Researcher: The target is the Wadjet protein JetD C-terminal domain-containing protein from Betaproteobacteria.

Target sequence: MRRVFRVVDFNSALLPGGKDQDITVSHDTFSCLDPRVSRVFITENEVNFLAFPDLEDSLVIFGGGYGFDMLQQAQWLHTKVVYYWGDLDTHGFATLDQLRNHLPHAVSFLMDSATLMAHREQWVTEPQPILRDLPRLTLQERAVYDSIRWQRLQDNVYVRLEQERISFGWLMQALNDIRLFTP

Starting minibinder: NSESERRLREIEEMFEELKKQGLTPADVDYLHSELIAMIKETDDPDVRRRALKVIRALYRYVMSRQ

Backbone model:
Amino acid sequence: MRRVFRVVDFNSALLPGGKDQDITVSHDTFSCLDPRVSRVFITENEVNFLAFPDLEDSLVIFGGGYGFDMLQQAQWLHTKVVYYWGDLDTHGFATLDQLRNHLPHAVSFLMDSATLMAHREQWVTEPQPILRDLPRLTLQERAVYDSIRWQRLQDNVYVRLEQERISFGWLMQALNDIRLFTP
Amino acid sequence: NSESERRLREIEEMFEELKKQGLTPADVDYLHSELIAMIKETDDPDVRRRALKVIRALYRYVMSRQ
């Protein structure tokens, strides 16, 4: 199977003419890029990938269907701030843990306790949770993961917040904080 | 026209009308939620493409006011 990457290039960082476009590149091309951005967002949800807000100095990568070992081979990615945005559920944290095996500097985005608690009305049930320990989570991420996998948020429920259910106001505030307080 | 096409036009018209008065945070959250649901649920690639254009216009509207 041919390995390709889908990216949104807001800033003409990859191709001239900088448009809000879904660009697909081969693995070999992706590894050789030199994007002029400081920030990279990896999202597993196609809707959030396609609808990701325009953000200066940033690139968005669709993480679905790729092997993270291929992302590791892109040397330029190791010099960027890498944000990972997955569902707030045990599988999202397991994917973050796996990503960090290849990109140890990856930072979770909107997978924190504040985000989870601000969206209680959007909580659903995760049907087949992961229960194993995830060694590459931060203390704060682990606290959220434990609260889900040990059903501490609702009796007999593995709470799940789908990333596309996060309110626009919450998302835009988080992105604005990144824009103002990180280079 | 399909039901999703009709709904998209309703959302487009609502966005343009509300912009005349200035969108409240509640208006923005409502429009965003409806557009996200439409992008997720529609089988019509033209509706999806147009909904994405509207949601990006919504983002730009909000960013311009910060």
């Amino acid at each position: 199977m041919r390995r390709v990457f889908r990216v949104v290039d807001f800033n003409s960082a990859l191709l001239p003419g900088g448009k809000d476009q879904d660009i697909t590149v081969s693995h070999d091309t992706f590894s050789c890029l030199d994007p002029r951005v400081s920030r990279v967002f990896i999202t597993e949800n196609e809707v959030n990938f396609l609808a990701f807000p325009d953000l200066e100095d940033s690139l968005v990568i669709f993480g679905g269907g790729y092997g993270f070992d291929m992302l590791q081979q892109a040397q330029w990615l190791h010099t960027k701030v890498v944000y990972y945005w997955g569902d707030l559920d045990t599988h999202g944290f397991a994917t973050l843990d796996q990503l960090r095996n290849h990109l140890p500097h990856a930072v979770s985005f909107l997978m924190d306790s504040a985000t989870l608690m601000a969206h209680r009305e959007q909580w659903v049930t995760e049907p087949q949770p992961i229960l194993r320990d995830l060694p590459r989570l931060t203390l704060q991420e682990r606290a959220v993961y434990d609260s889900i996998r040990w059903q501490r948020l609702q009796d007999n429920v593995y709470v799940r917040l789908e990333q596309e259910r996060i309110s626009f106001g919450w998302l835009m505030q988080a992105l604005n904080d990144i824009r103002l307080f990180t280079p | 026209n399909s039901e999703s096409e009709r709904r998209l036009r309703e959302i487009e018209e609502m966005f343009e009308e509300l912009k005349k008065q200035g969108l409240t945070p509640a208006d923005v959250d409502y429009l965003h939620s409806e557009l996200i649901a439409m992008i997720k649920e529609t089988d019509d690639p033209d509706v999806r493409r147009r909904a994405l254009k509207v949601i990006r216009a919504l983002y730009r509207y909000v960013m311009s006011r910060q």

Modeller: Every structure and every effect on binding discussed here is computed, not measured.

Researcher: What does Arg60→Ser do, in the binder's third helix?

Modeller: It comes out ahead in the prediction and is carried forward. Arg60 forms salt bridges with the target's Asp20 and Asp54, while the short serine makes no lasting contact. Losing favorable charge pairs does not explain a gain, though exposed salt bridges often contribute little once the cost of shedding water is paid.

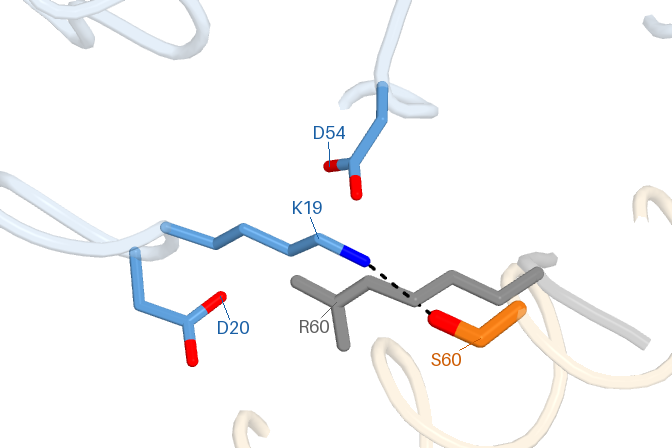
Arg60→Ser near the target's Lys19, Asp20 and Asp54, with the old side chain gray, the new one orange and target residues blue. Only one of the repeated predictions is pictured each time, with dashes for its possible hydrogen bonds; the text counts only contacts that most of the models share.

Researcher: With Ser60 in place, what about Ile39→Tyr in the second helix?

Modeller: Predicted affinity falls sharply, so Ile39 stays. Both side chains rest against the target's Val47, but with tyrosine the binder's Lys40 leaves that valine. The binder's Arg56 also loses its hydrogen bond to the target's Phe52 backbone and a salt bridge with Asp54. The bulky ring may shift how both helices sit.

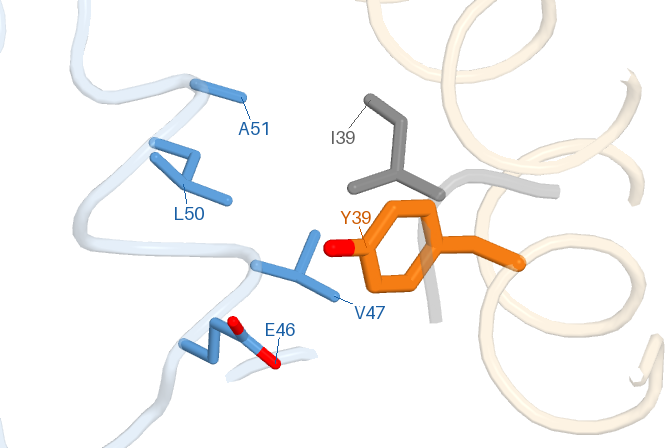
Ile39→Tyr beside the target's Val47, Leu50 and Ala51.

Researcher: And Tyr59→Gln, in the third helix?

Modeller: The calculation favors it, and it joins Ser60 in the best design so far. Glutamine keeps tyrosine's hydrogen bond to the target's Ala51 backbone and still lies against Pro53 and Phe168. It gives up the packing on Ala51, and the binder's Arg56 loses its salt bridge with Asp54. A slimmer hydrogen-bonding side chain evidently suffices, although the contacts do not show why it does better.

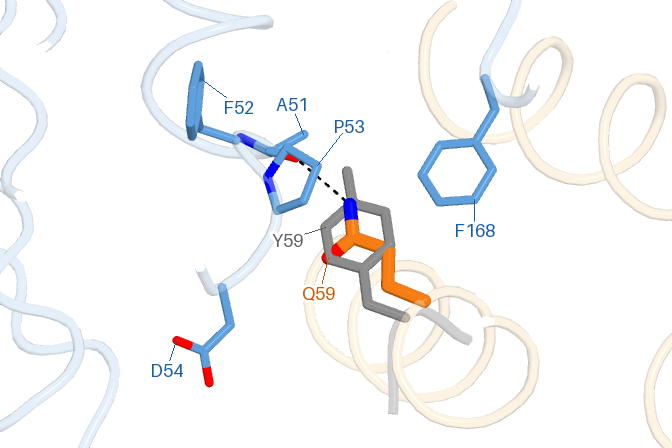
Tyr59→Gln among the target's Ala51, Pro53 and Phe168.

Researcher: How does Ile36→Phe fare in the second helix?

Modeller: It brings a large predicted loss and is dropped. Isoleucine nestles against the target's Val47 and Glu164. Phenylalanine touches both and reaches Asn48 too, but added contact need not mean better fit. The rigid ring is probably too big for this spot.

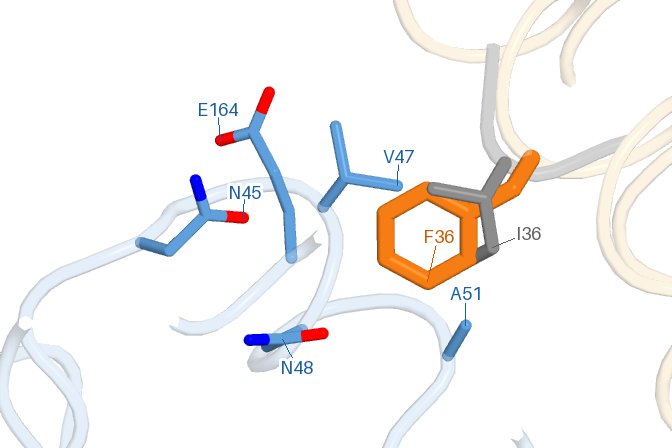
Ile36→Phe with the target's Val47, Asn48 and Glu164.

Researcher: What about Ile36→Thr, Ile39→Val and Gln66→Val together?

Modeller: That combination is expected to reduce affinity and is set aside. Thr36 still meets the target's Val47 but no longer Glu164, and Val39 stays on Val47. At the binder's tip, Gln66 only grazes the target's Asn176, and valine has no regular partner. Thinner hydrophobic cover around Val47 is a plausible cause, but the substitutions cannot be judged separately.

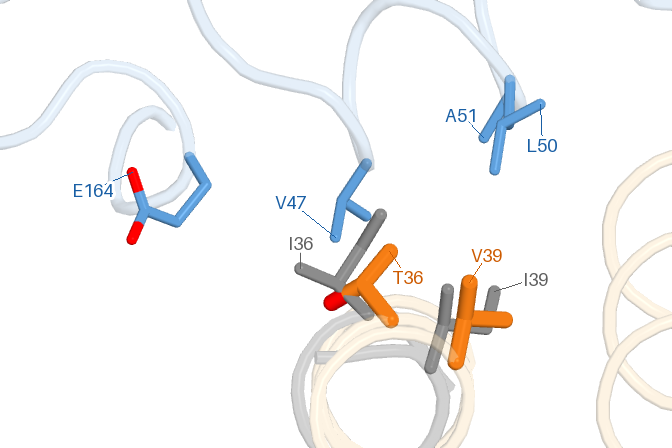
Ile36→Thr and Ile39→Val near the target's Val47 and Glu164.

Researcher: What happens with Leu52→His in the third helix?

Modeller: It comes out far behind in the prediction, and leucine remains. Leu52 covers the target's Leu50 and Ala51, whereas histidine reaches only Leu50. The binder's Ile39 also comes off Val47, and its Arg56 loses a hydrogen bond to the Leu50 backbone. A polar ring seems a poor match for this greasy patch.

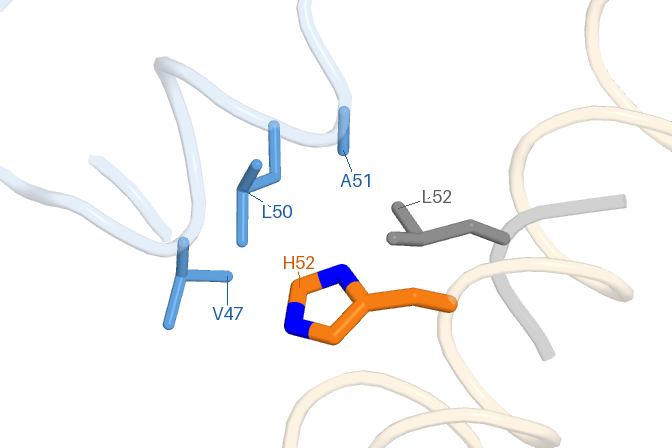
Leu52→His against the target's Val47, Leu50 and Ala51.

Researcher: Does the charge reversal Arg48→Glu, in the same helix, matter?

Modeller: Predicted affinity is about unchanged, and Arg48 is kept. Either side chain merely brushes the target's Leu50. The binder's Lys40 gains some packing on Glu164, without evident benefit. Position 48 appears too peripheral for its charge to count for much.

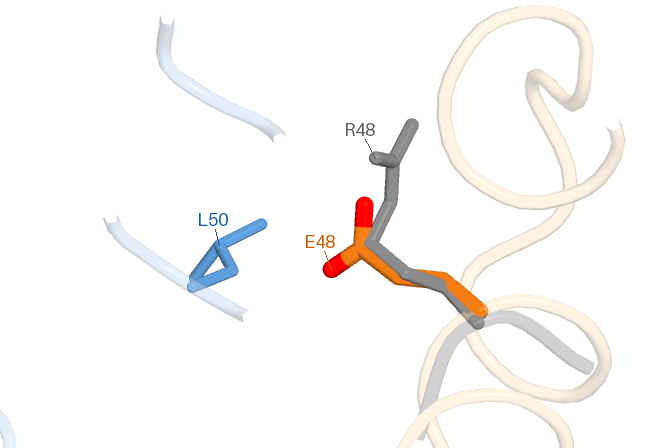
Arg48→Glu beside the target's Leu50.

Researcher: And Arg56→Leu, further along that helix?

Modeller: The calculation disfavors it, so it is not adopted. Arginine pairs with the target's Asp20 and donates hydrogen bonds to the backbone at Leu50 and Phe52. Leucine's side chain can do neither, and only skims Gln21, Leu50 and Ala51. Elsewhere, the binder's Lys40 moves from Val47 toward Glu164 and Arg165, its Ile55 leaves Ala51, and its Met63 leaves Met172. This site likely needs a long, positively charged donor.

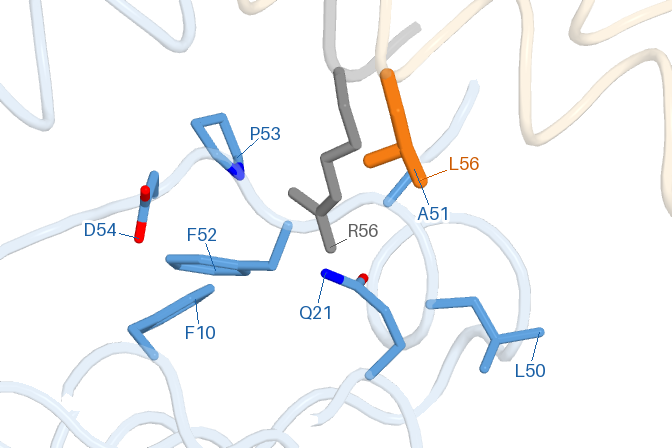
Arg56→Leu near the target's Gln21, Leu50, Ala51 and Phe52.

Researcher: How do Leu52→Phe, Ile55→Val and Met63→Phe do together, all on the third helix?

Modeller: The result is a predicted loss, and none is retained. The binder's Phe52 keeps leucine's contacts with the target's Leu50 and Ala51, but Val55 hardly reaches Ala51, on which isoleucine rests. Phe63 adds Asp54 to methionine's partners, Pro53 and Met172, while the binder's Lys40 slips off Val47. Looser packing at Ala51 could be responsible, as could either new ring.

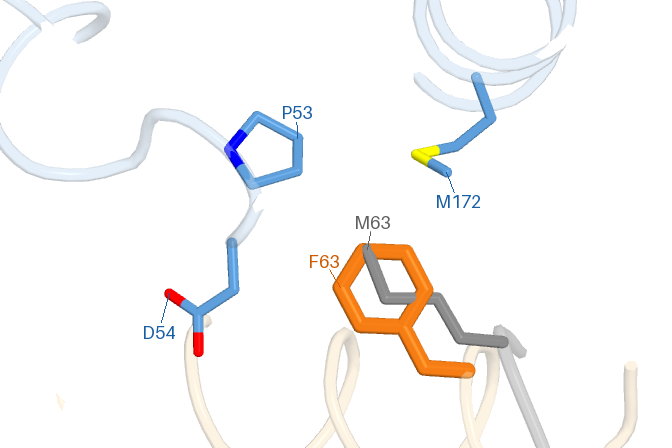
Met63→Phe with the target's Pro53, Asp54 and Met172.

Researcher: What about Lys40→Phe, Arg48→Glu and Ile55→Phe?

Modeller: Predicted affinity drops steeply, and the set is discarded. The binder has no reliable modelled placement, so the new contacts cannot be read. Beforehand, Lys40 lies on the target's Val47 and pairs with Glu164, despite the like charge of Arg165 nearby, and Ile55 sits on Ala51. Since Arg48→Glu is neutral alone, suspicion falls on the phenylalanines, which remove a charge pair and add bulk.

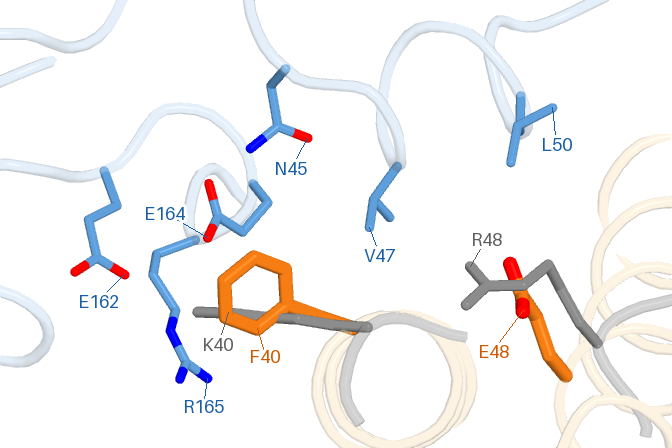
Lys40→Phe and Arg48→Glu near the target's Val47, Leu50, Glu164 and Arg165.

Researcher: And Asp29→Gly, Ile36→Val and Leu52→Ser?

Modeller: They are strongly disfavored by the calculation and go no further. In the second helix, glycine forfeits Asp29's hydrogen bond to the target's Gly169 backbone, and Val36 keeps Glu164 but loses Val47. Ser52 touches Leu50 and hydrogen-bonds to its backbone, yet leaves Ala51. The binder's Gln59 loses its bond to Ala51, and both it and Val62 come off Phe168. Its Ile39 and Arg48 now lean on Leu50, and its Leu58 on Phe168. The interface seems to resettle around the smaller side chains, with no single substitution clearly to blame.

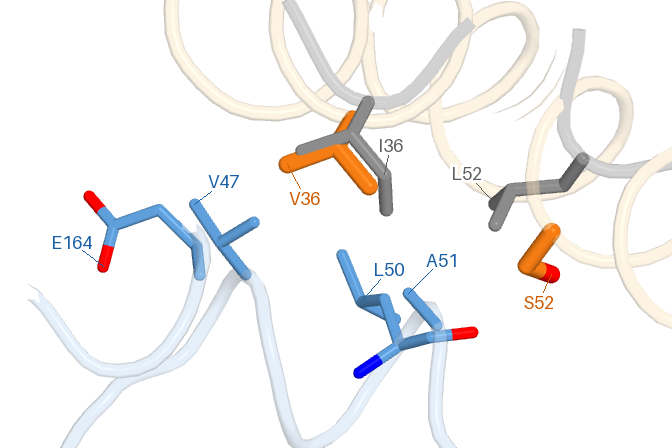
Ile36→Val and Leu52→Ser around the target's Val47, Leu50, Ala51 and Glu164.

Researcher: What does Gln66→Asp do at the binder's C terminus?

Modeller: The prediction barely moves, so glutamine stays. Its glancing contact with the target's Asn176 disappears, and aspartate finds no stable replacement. This end probably contributes little.

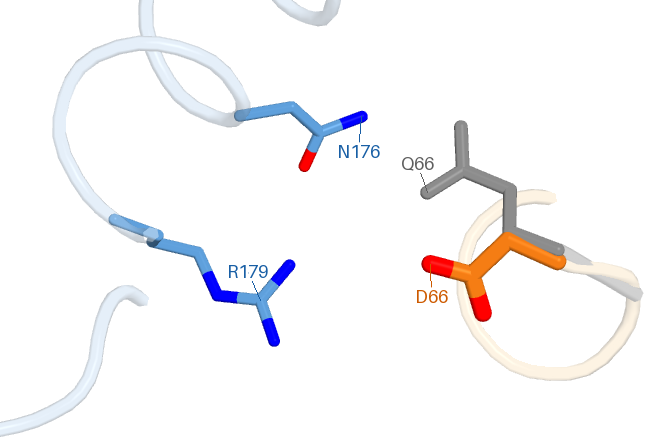
Gln66→Asp near the target's Asn176 and Arg179.

Researcher: How about Leu52→Met?

Modeller: It comes out level in the prediction, and Leu52 is retained. Methionine covers the target's Leu50 and Ala51 as leucine does, while the binder's Lys40 and Arg56 gain packing on Glu164 and Ala51, respectively. Set beside histidine, this suggests that a nonpolar chain of about leucine's size is what matters.

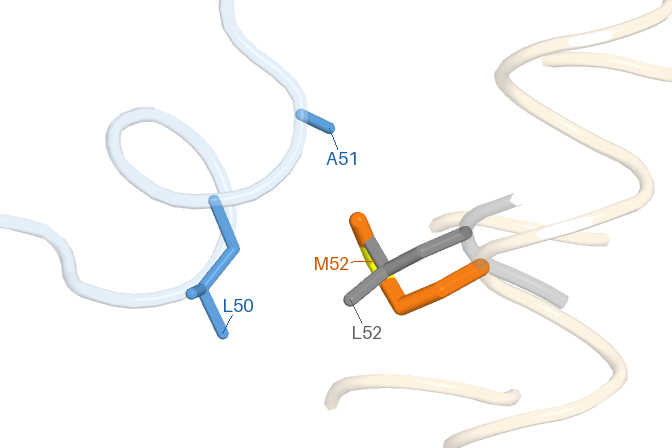
Leu52→Met against the target's Leu50 and Ala51.

Researcher: What comes of Asp29→Asn, Arg56→Lys and Met63→Ile?

Modeller: Together they are expected to enhance affinity, giving a new best design so far. Asn29 preserves the hydrogen bond to the target's Gly169 backbone without a negative charge. Lys56 keeps arginine's links to Asp20 and the Phe52 backbone, loses the bond to Leu50, and adds a salt bridge with Asp54 and packing on Ala51. Ile63 holds Met172 but releases Pro53. Lysine's reach to both aspartates may help, but no trial isolates it.

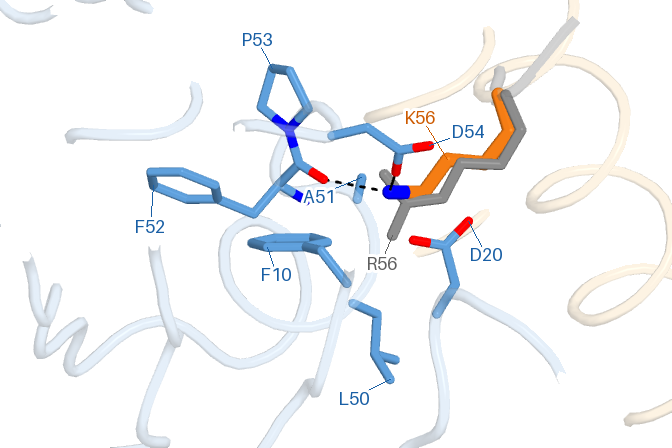
Arg56→Lys among the target's Asp20, Ala51, Phe52 and Asp54.

Researcher: On that new background, how does Ile36→Phe do?

Modeller: Predicted affinity again falls a long way, and isoleucine stays. As before, the ring adds the target's Asn48 to Val47 and Glu164. The repeat supports the inference that the site itself has little room for it.

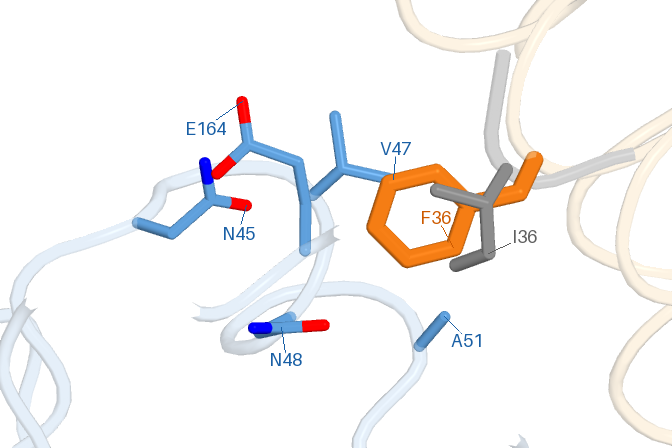
Ile36→Phe beside the target's Val47, Asn48 and Glu164.

Researcher: Which design is best overall?

Modeller: The one carrying Asp29→Asn, Arg56→Lys, Tyr59→Gln, Arg60→Ser and Met63→Ile. It comes out far ahead of the start in the prediction, with a confidently modelled interface.

Final minibinder: NSESERRLREIEEMFEELKKQGLTPADVNYLHSELIAMIKETDDPDVRRRALKVIKALQSYVISRQ

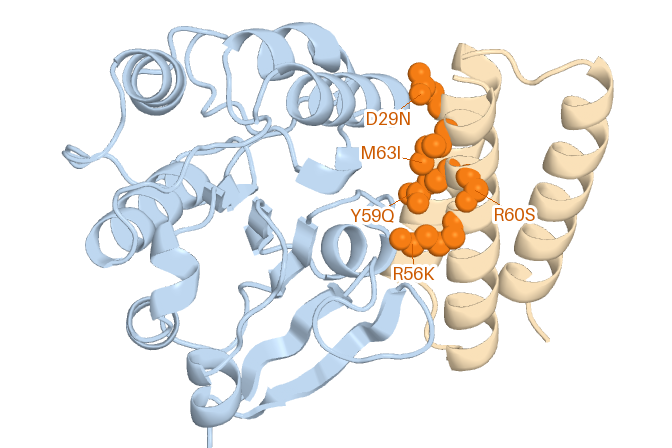
The final complex, with the target pale blue, the binder pale orange and side chains that differ from the start as orange spheres.

Researcher: So what does this target want from a binder?

Modeller: The predictions favor medium-sized aliphatic side chains over the target's Val47, Leu50 and Ala51: isoleucine at binder positions 36, 39 and 55, and leucine or methionine at 52. In the best model, the binder's Val28, His32, Gln59 and Val62 surround the target's Phe168, and its Ile63 meets Met172.

The favored polar contacts are a positive side chain at binder position 56 facing the target's Asp20 and Asp54, lysine at 40 facing Glu164, and hydrogen bonds from 29 and 59 to the target's backbone. Serine is preferred to arginine at 60, while 48 and 66 seem tolerant. The calculations argue against aromatic rings at 36 or 39, histidine at 52 and leucine at 56, and, less certainly, against shrinking several of the packing residues at once.